Target, acylphosphatase from Bacillaceae: MVKTKLFVHGHVQGVGFRYYAQTKAIHRNIKGFAKNMDNGSVEIVAEGETRQLEAFIDDMKKGSPLAKVKDIEQTECSEEETFSAFDIRY

Starting nanobody, numbered sequentially rather than by an antibody scheme: EVQLVESGGGLVQPGGSLRLSCAASGRTDSIDLMAWFRQAPGQEREFVAGIDREGIVKLYADSVRGRFTNSRDNSKNTLYLQMNSLRAEDTAVYYCAAAVKLSYQEVTRANLWDYWGQGTLVTVSS

The predicted pose of the binder on its target:
């Protein structure tokens, strides 16, 4: 199990992107959350098997139909929280 | 194969900025990831920043996050590193690297990168 944090930049709020992320996470057995940030980006914390996590990140590059993903910054996640699902946070 | 040539290094004062370039040539269609590493005297090469083929997924070492930005111009096969708010500890030879296949989880492992440039020296000193 690997945990990572992504900041997704672009036209990514108000376009169904967090729901898209949740749907992809469920299909790939990824736990964590997606949250809109005040600066217009979407924060994603994702935990899963390495291969599934890389596939999930590739899904985020595509984005939901109306989203325009311009940049994804990936950082190490030091959060100690454990996850049982992939939630949309507000 | 693939040739990488860095440029843009120089002497700059603390707090200053520099922009490095890495021109890639040869069989560049096979390249998956590109990165910047740096090496200070007596130290091992350390990962600075990485970027995927499309220029969308970007990774940064904690020591440079928020100060450095990498990007690429696919029409010129060129990788850039914009370095702002430079500090004395940023002094190093900066290397461009490329990999045919490498996971995001392994980008910091210098021995896994397939191609390297010759390096460009950045000196941050008053």
């Amino acid at each position: 199990m690997v945990k990572t944090k992504l900041f997704v930049h672009g036209h990514v709020q108000g376009v169904g992107f967090r729901y898209y992320a949740q749907t992809k996470a469920i299909h790939r057995n990824i736990k964590g959350f997606a949250k809109n940030m005040d600066n217009g980006s979407v924060e994603i914390v994702a935990e899963g098997e390495t291969r599934q996590l890389e596939a999930f990140i590739d899904d985020m590059k595509k984005g939901s139909p109306l989203a325009k993903v311009k940049d994804i910054e990936q950082t190490e996640c030091s959060e100690e929280e454990t996850f049982s699902a992939f939630d949309i946070r507000y | 194969e693939v040739q990488l040539v860095e440029s843009g290094g120089g002497l700059v004062q603390p707090g200053g900025s520099l922009r490095l370039s890495c021109a890639a040539s040869g069989r560049t269609d096979s390249i998956d990831l590109m990165a910047w590493f740096r090496q200070a005297p007596g130290q091992e090469r350390e990962f600075v920043a990485g970027i995927d083929r499309e220029g969308i997924v970007k990774l940064y070492a904690d020591s440079v996050r928020g100060r450095f930005t990498n990007s690429r111009d696919n029409s010129k096969n060129t990788l850039y590193l914009q370095m702002n708010s430079l500090r004395a500890e940023d002094t190093a030879v900066y290397y461009c690297a490329a990999a045919v296949k490498l996971s995001y989880q392994e980008v910091t492992r210098a021995n896994l990168w397939d191609y390297w440039g010759q390096g460009t020296l950045v000196t941050v000193s008053s």

All structures and effects on binding described here were computed, not measured in an experiment.

## Step 1: Ser30Ile and Glu106Leu

The predicted effect of Ser30Ile with Glu106Leu on target engagement was about neutral, so the starting design remained the parent, the best design so far. Neither binder position, in CDR1 and CDR3 respectively, touched the target consistently before or after, so the added hydrophobic surface apparently found no partner.

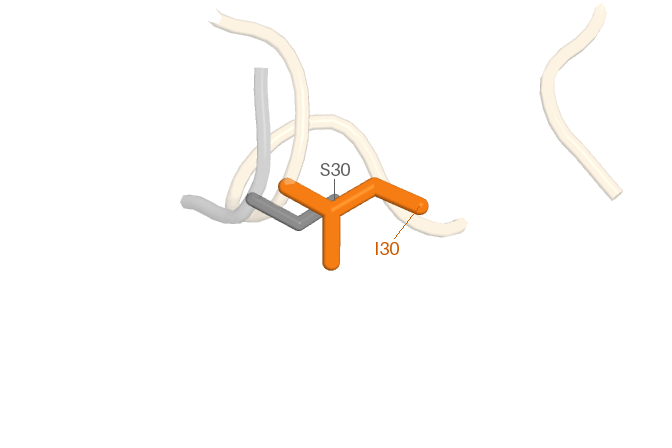
Ser30Ile, with no target residue near enough to draw; close-ups show old side chains in gray, new ones in orange and target residues in blue. Only one of the repeated predictions is pictured each time, with dashes for its possible hydrogen bonds; only those that persist from model to model count as bonds in the text.

## Step 2: Asp52Tyr

The binder with Asp52Tyr was expected to bind less avidly than the parent and was dropped. Asp52, in CDR2, had formed a salt bridge with the target's helical Lys61, which a neutral, bulky ring could not reproduce. The variant could not be placed reliably, leaving its contacts unknown.

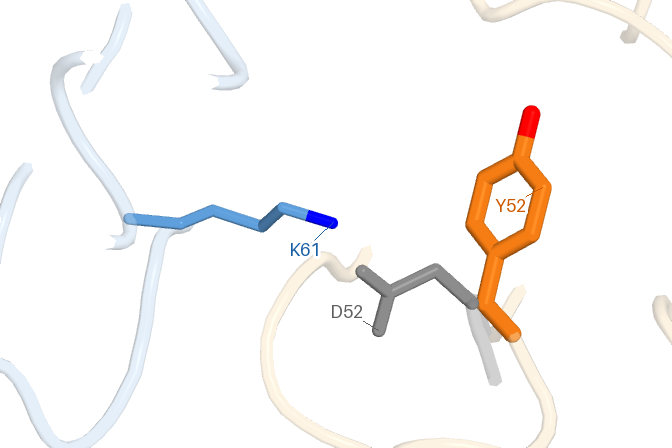
Asp52Tyr beside target Lys61.

## Step 3: Asp52Gln and Tyr104Lys

For Asp52Gln with Tyr104Lys, the predicted call was a large loss of binding. The pair removed both a charge facing target Lys61 and the CDR3 ring that had rested against target Ile57. No dependable pose emerged, neither mutation could be blamed alone, and the parent stayed.

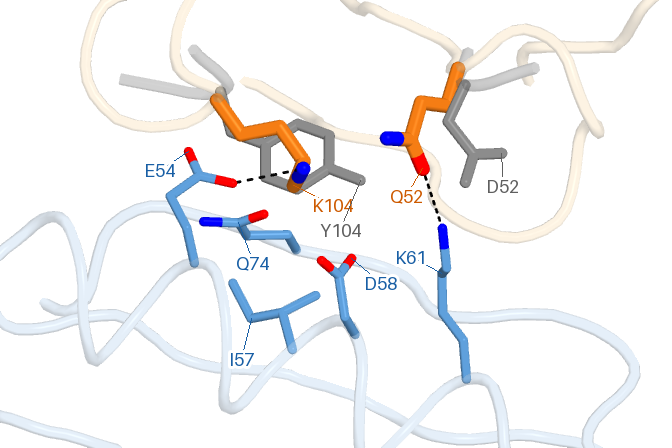
Asp52Gln and Tyr104Lys with target Glu54, Ile57, Asp58 and Lys61.

## Step 4: Lys58Val and Leu59Asp

With Lys58Val and Leu59Asp installed in CDR2, the binder was modelled as far inferior and was discarded. Binder Lys58 had made a salt bridge with target Asp71 and backbone hydrogen bonds with Ile72 and Gln74, while binder Leu59 lay against Gln74. The variant's placement was uncertain, but losing a positive charge and adding a negative one probably suited this acidic target strand poorly.

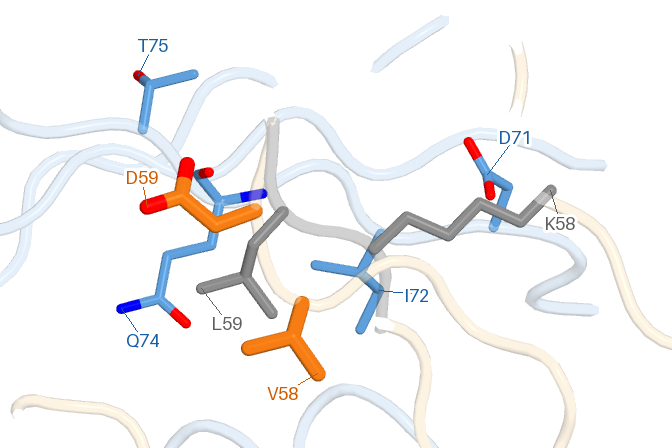
Lys58Val and Leu59Asp, overlaid on the parent's pose, with target Asp71, Ile72, Gln74 and Thr75.

## Step 5: Asp52Glu

Asp52Glu left predicted engagement comparable to that of the parent, which was retained. The longer acid kept the salt bridge with target Lys61, suggesting that charge mattered more than length here. Binder Val57 gained contact with target Ile57, and binder Tyr60 gained backbone hydrogen bonds to target Gln74 and Thr75, without a clear benefit.

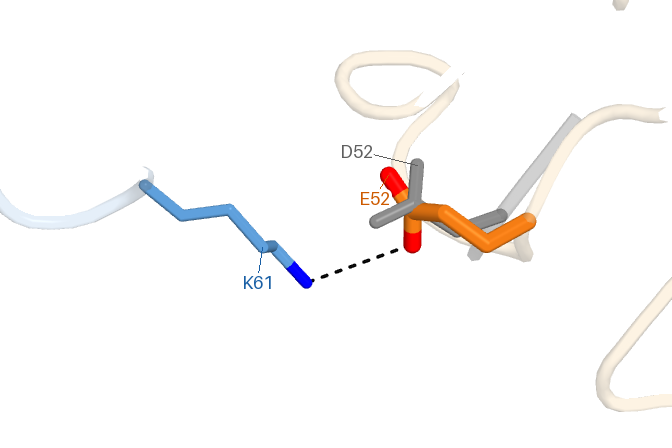
Asp52Glu beside target Lys61.

## Step 6: Asp52Asn and Gly55Lys

The binder carrying Asp52Asn and Gly55Lys was expected to bind far less avidly and was set aside. Its pose was unresolved. Asparagine lacked the charge that had paired with target Lys61, while the new lysine replaced a CDR2 glycine that had only grazed target Lys70. Charge repulsion or lost backbone freedom may have added to the cost.

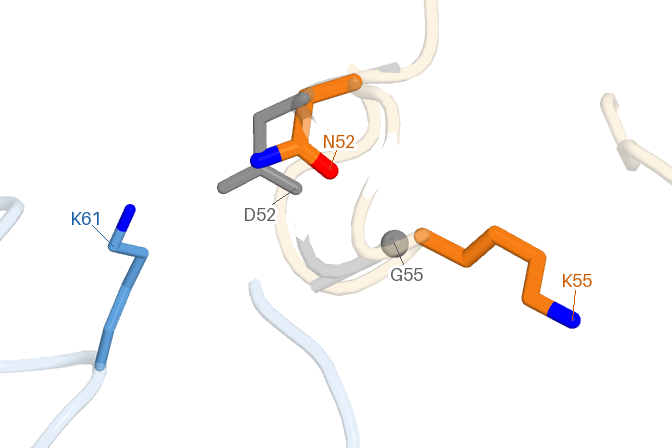
Asp52Asn and Gly55Lys with target Lys61.

## Step 7: Tyr104Arg and Thr108Lys

The predicted call on Tyr104Arg with Thr108Lys was enhanced binding, and this variant became the parent. Arg104 kept the tyrosine's contact with target Ile57 and added hydrogen bonds to target Glu54 and salt bridges with Glu54 and Asp58, despite lying near the like-charged Lys61. Lys108 formed a salt bridge with the target's loop residue Glu76, where threonine had made no lasting contact. Binder Gln105 also gained contacts with target Leu53 and Glu54. Both CDR3 mutations plausibly complemented the acidic surface, though their shares were not separated.

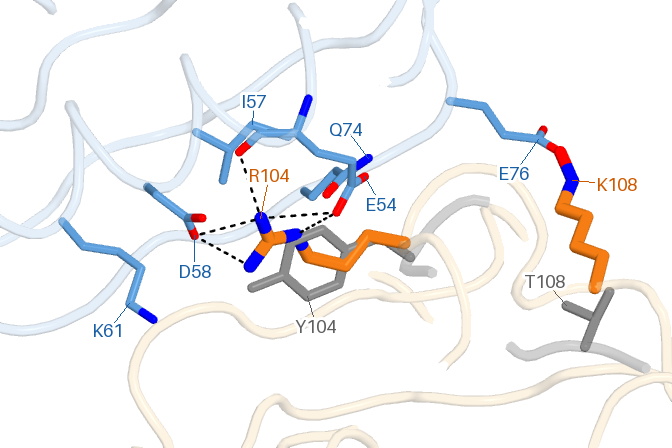
Tyr104Arg and Thr108Lys with target Glu54, Ile57, Asp58, Lys61 and Glu76.

## Step 8: Glu54Gln and Val57Tyr

With Glu54Gln and Val57Tyr in CDR2, the binder was modelled as inferior, so the parent stood. At binder position 54, a salt bridge with target Lys61 became a hydrogen bond. Tyr57 engaged target Gln74 instead of Lys61 and Ile72, and binder Arg104 lost its hydrogen bond to the backbone of target Glu54. Either the missing charge or the redirected packing could have been responsible.

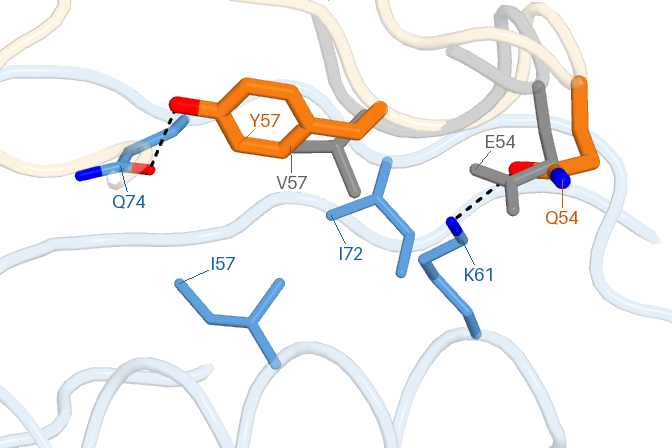
Glu54Gln and Val57Tyr with target Ile57, Lys61, Ile72 and Gln74.

## Step 9: Lys58Trp

Lys58Trp greatly reduced predicted engagement and was rejected. No trustworthy pose was found. Tryptophan could not replace the salt bridge with target Asp71, and its bulk may have disturbed the backbone pairing with target Ile72 and Gln74.

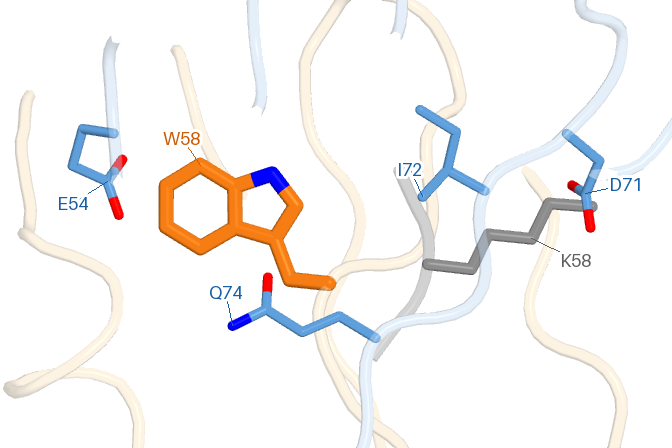
Lys58Trp, overlaid on the parent's pose, with target Glu54, Asp71, Ile72 and Gln74.

## Step 10: Lys58Val and Lys108Leu

The binder with Lys58Val and Lys108Leu was expected to bind far less avidly and was not kept. Its position on the target was uncertain. Hydrophobic side chains had replaced the partners of target Asp71 and Glu76, and the loss of either or both charges could have contributed.

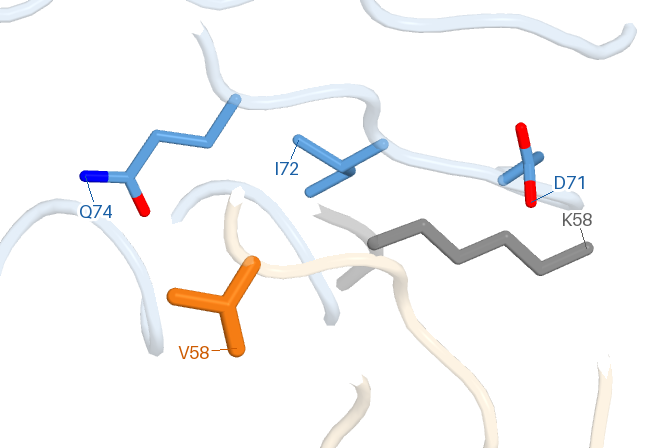
Lys58Val, overlaid on the parent's pose, with target Asp71, Ile72 and Gln74.

## Step 11: Glu54Asp

For Glu54Asp, the predicted call was a large gain in binding, making it the new parent. This CDR2 position formed a salt bridge with target Lys61 both before and after, so the contacts did not explain the gain. The shorter acid may have held the pairing with less flexibility.

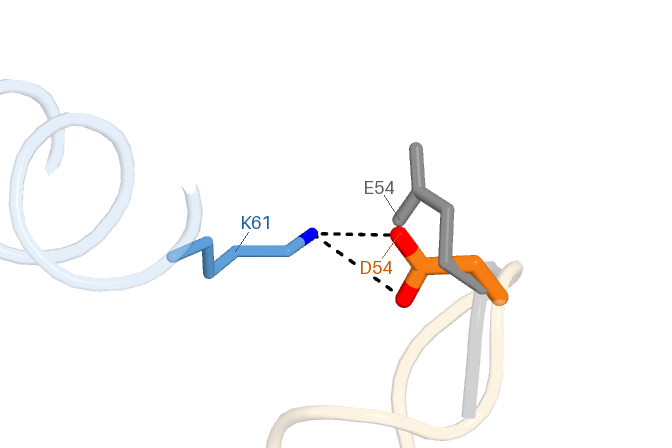
Glu54Asp beside target Lys61.

## Step 12: Val57Ile

With Val57Ile installed, the binder was modelled as far inferior, and the parent was unchanged. The isoleucine kept valine's contacts with target Lys61 and Ile72 and also reached target Ile57. However, binder Ser103 lost its packing against target Glu54, and binder Arg104 its packing against target Ile57. The extra methylene may have unsettled CDR3 in this parent.

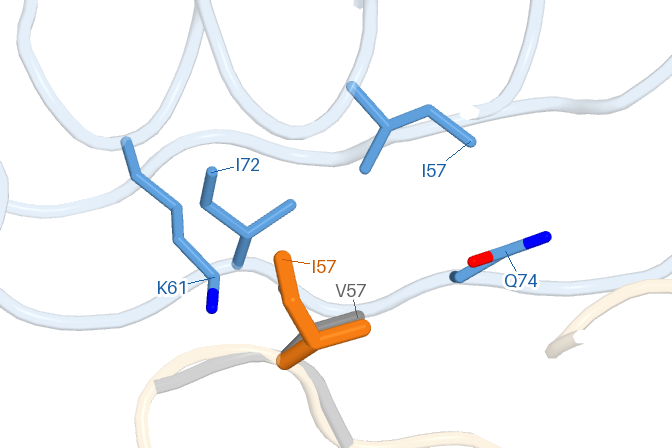
Val57Ile with target Ile57, Lys61, Ile72 and Gln74.

## Step 13: Arg104Glu

Arg104Glu sharply reduced predicted engagement and was dropped. The variant had no reliable pose. Arginine had formed salt bridges with target Glu54 and Asp58, so an acid in its place was probably repelled by the same helix.

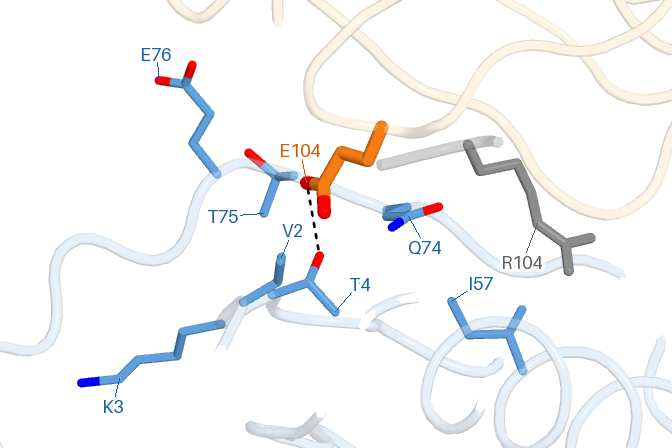
Arg104Glu with target Val2, Lys3, Thr4, Ile57, Gln74, Thr75 and Glu76.

## Step 14: Ile56Glu

The binder with Ile56Glu was expected to bind far less avidly and was discarded. In CDR2, Ile56 had nestled against target Lys61 and Asp71 while its backbone bonded to Ile72. The new arrangement was unresolved, but glutamate likely sacrificed nonpolar packing and brought a like charge near Asp71.

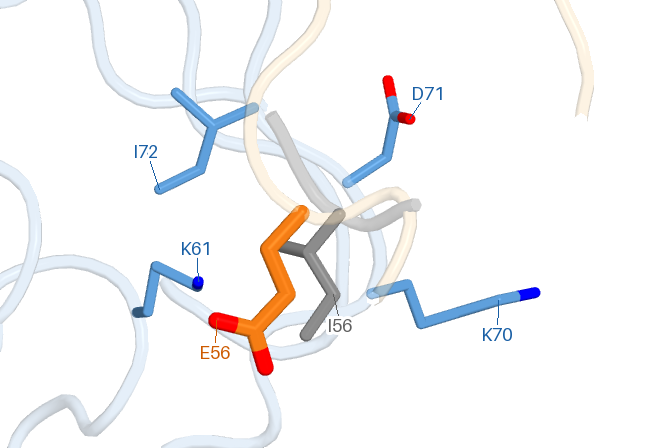
Ile56Glu, overlaid on the parent's pose, with target Lys61, Lys70, Asp71 and Ile72.

## Step 15: Val57Ile and Gln105Phe

The predicted call on Val57Ile with Gln105Phe was enhanced binding, and both were carried forward. In CDR3, Phe105 gave up glutamine's contact with target Thr50 and hydrogen bonds to Glu54 and Gln74, but covered a largely nonpolar patch of Val2, Thr4, Leu53, Glu54 and Ile57. Binder Ile57 touched target Ile57 and Lys61, leaving Ile72. The gain came despite losing the salt bridge from binder Lys58 to target Asp71, and hydrogen bonds from binder Tyr60 and Asp62 to target Gln74 and Thr75.

Because Val57Ile alone had fared much worse on the same parent, phenylalanine appeared to drive the gain, either by itself or by making the isoleucine fit.

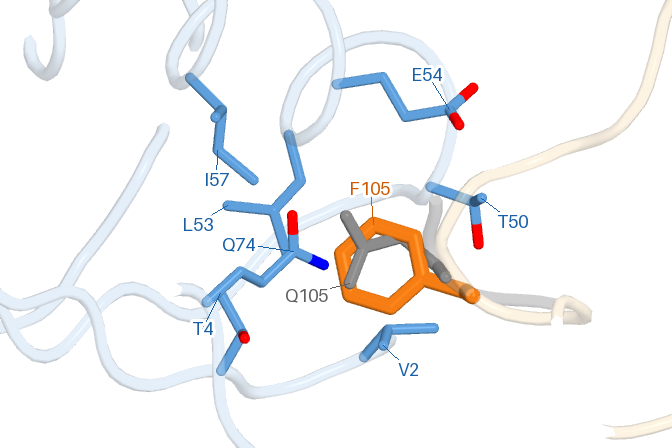
Gln105Phe with target Val2, Thr4, Thr50, Leu53, Glu54, Ile57 and Gln74.

## Step 16: Ile56Tyr and Ile57Leu

With Ile56Tyr and Ile57Leu installed, the binder was modelled as far inferior and was rejected. Tyr56 kept its contact with target Lys61 and backbone bond to Ile72, but no longer packed against Asp71 or Ile72. Leu57 traded target Lys61 for Ile72. Binder Arg104 lost its salt bridge with target Asp58 and its bond to the Glu54 backbone. New contacts from binder Tyr60, Arg65 and Lys108 did not compensate, suggesting that reshaping CDR2 had disturbed more valuable ones.

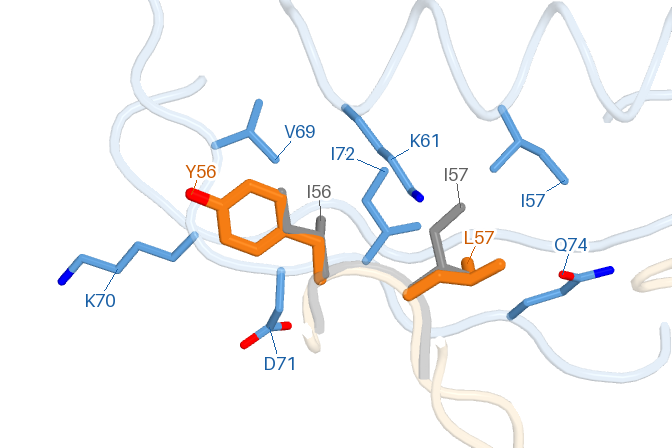
Ile56Tyr and Ile57Leu with target Ile57, Lys61, Asp71, Ile72 and Gln74.

## Step 17: Arg104Gly

Arg104Gly reduced predicted engagement, and the parent was retained. Glycine made no persistent contact, forfeiting the hydrogen bonds to target Glu54 and the salt bridge with Asp58. Binder Ile57 regained contact with target Ile72, and binder Asp62 with Thr75, which apparently was not enough.

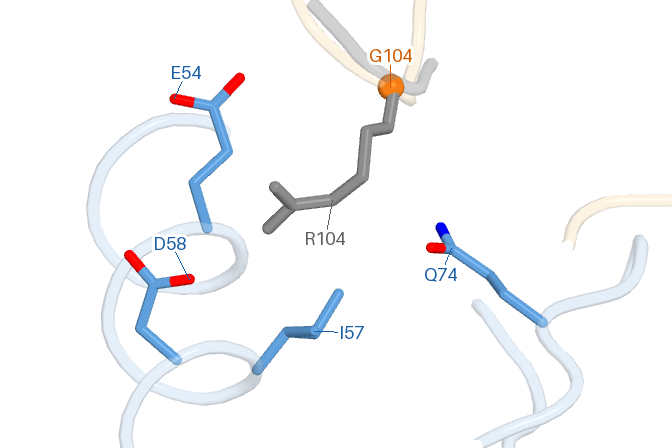
Arg104Gly with target Glu54, Ile57, Asp58 and Gln74.

## The resulting design

The best design came from step 15 and carried Glu54Asp, Val57Ile, Tyr104Arg, Gln105Phe and Thr108Lys. It was predicted to bind far better than the start, through a confidently modelled interface.

Final sequence: EVQLVESGGGLVQPGGSLRLSCAASGRTDSIDLMAWFRQAPGQEREFVAGIDRDGIIKLYADSVRGRFTNSRDNSKNTLYLQMNSLRAEDTAVYYCAAAVKLSRFEVKRANLWDYWGQGTLVTVSS

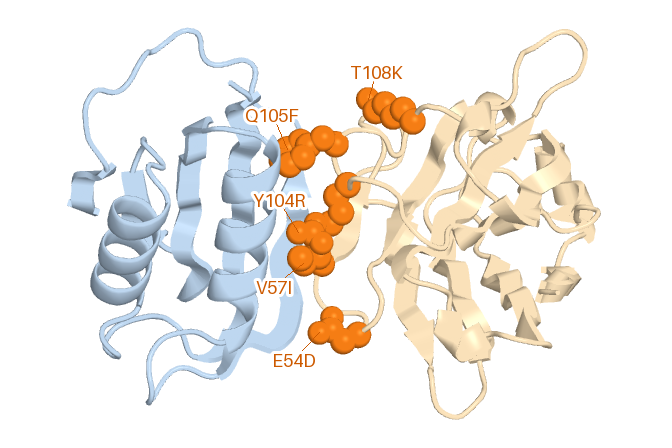
The final complex, with the target in pale blue, the binder in pale orange and side chains that differ from the start as orange spheres.

## What the predictions favored

The predictions favored acids at binder positions 52 and 54, facing target Lys61: either aspartate or glutamate at 52, and preferably aspartate at 54. They also favored retaining Ile56 and Lys58, whose backbones paired with the target strand at Ile72 and Gln74. Lys58 tolerated none of the replacements tried, although its salt bridge proved dispensable. Binder Leu59, Tyr60 and Arg65 extended the contact along target Glu73 to Thr75.

In CDR3, the preferred arrangement was arginine at 104 against target Glu54 and Asp58, phenylalanine at 105 over Val2, Leu53 and Ile57, and probably lysine at 108 near Glu76. Binder position 57 suited a compact branched side chain, with isoleucine succeeding only alongside Phe105.

The predictions argued against neutralizing the partners of target Lys61, placing acids at binder positions 56 or 104, and introducing bulky rings into CDR2. Extra contacts alone did not signal a better design, particularly when those of Arg104 were lost in exchange.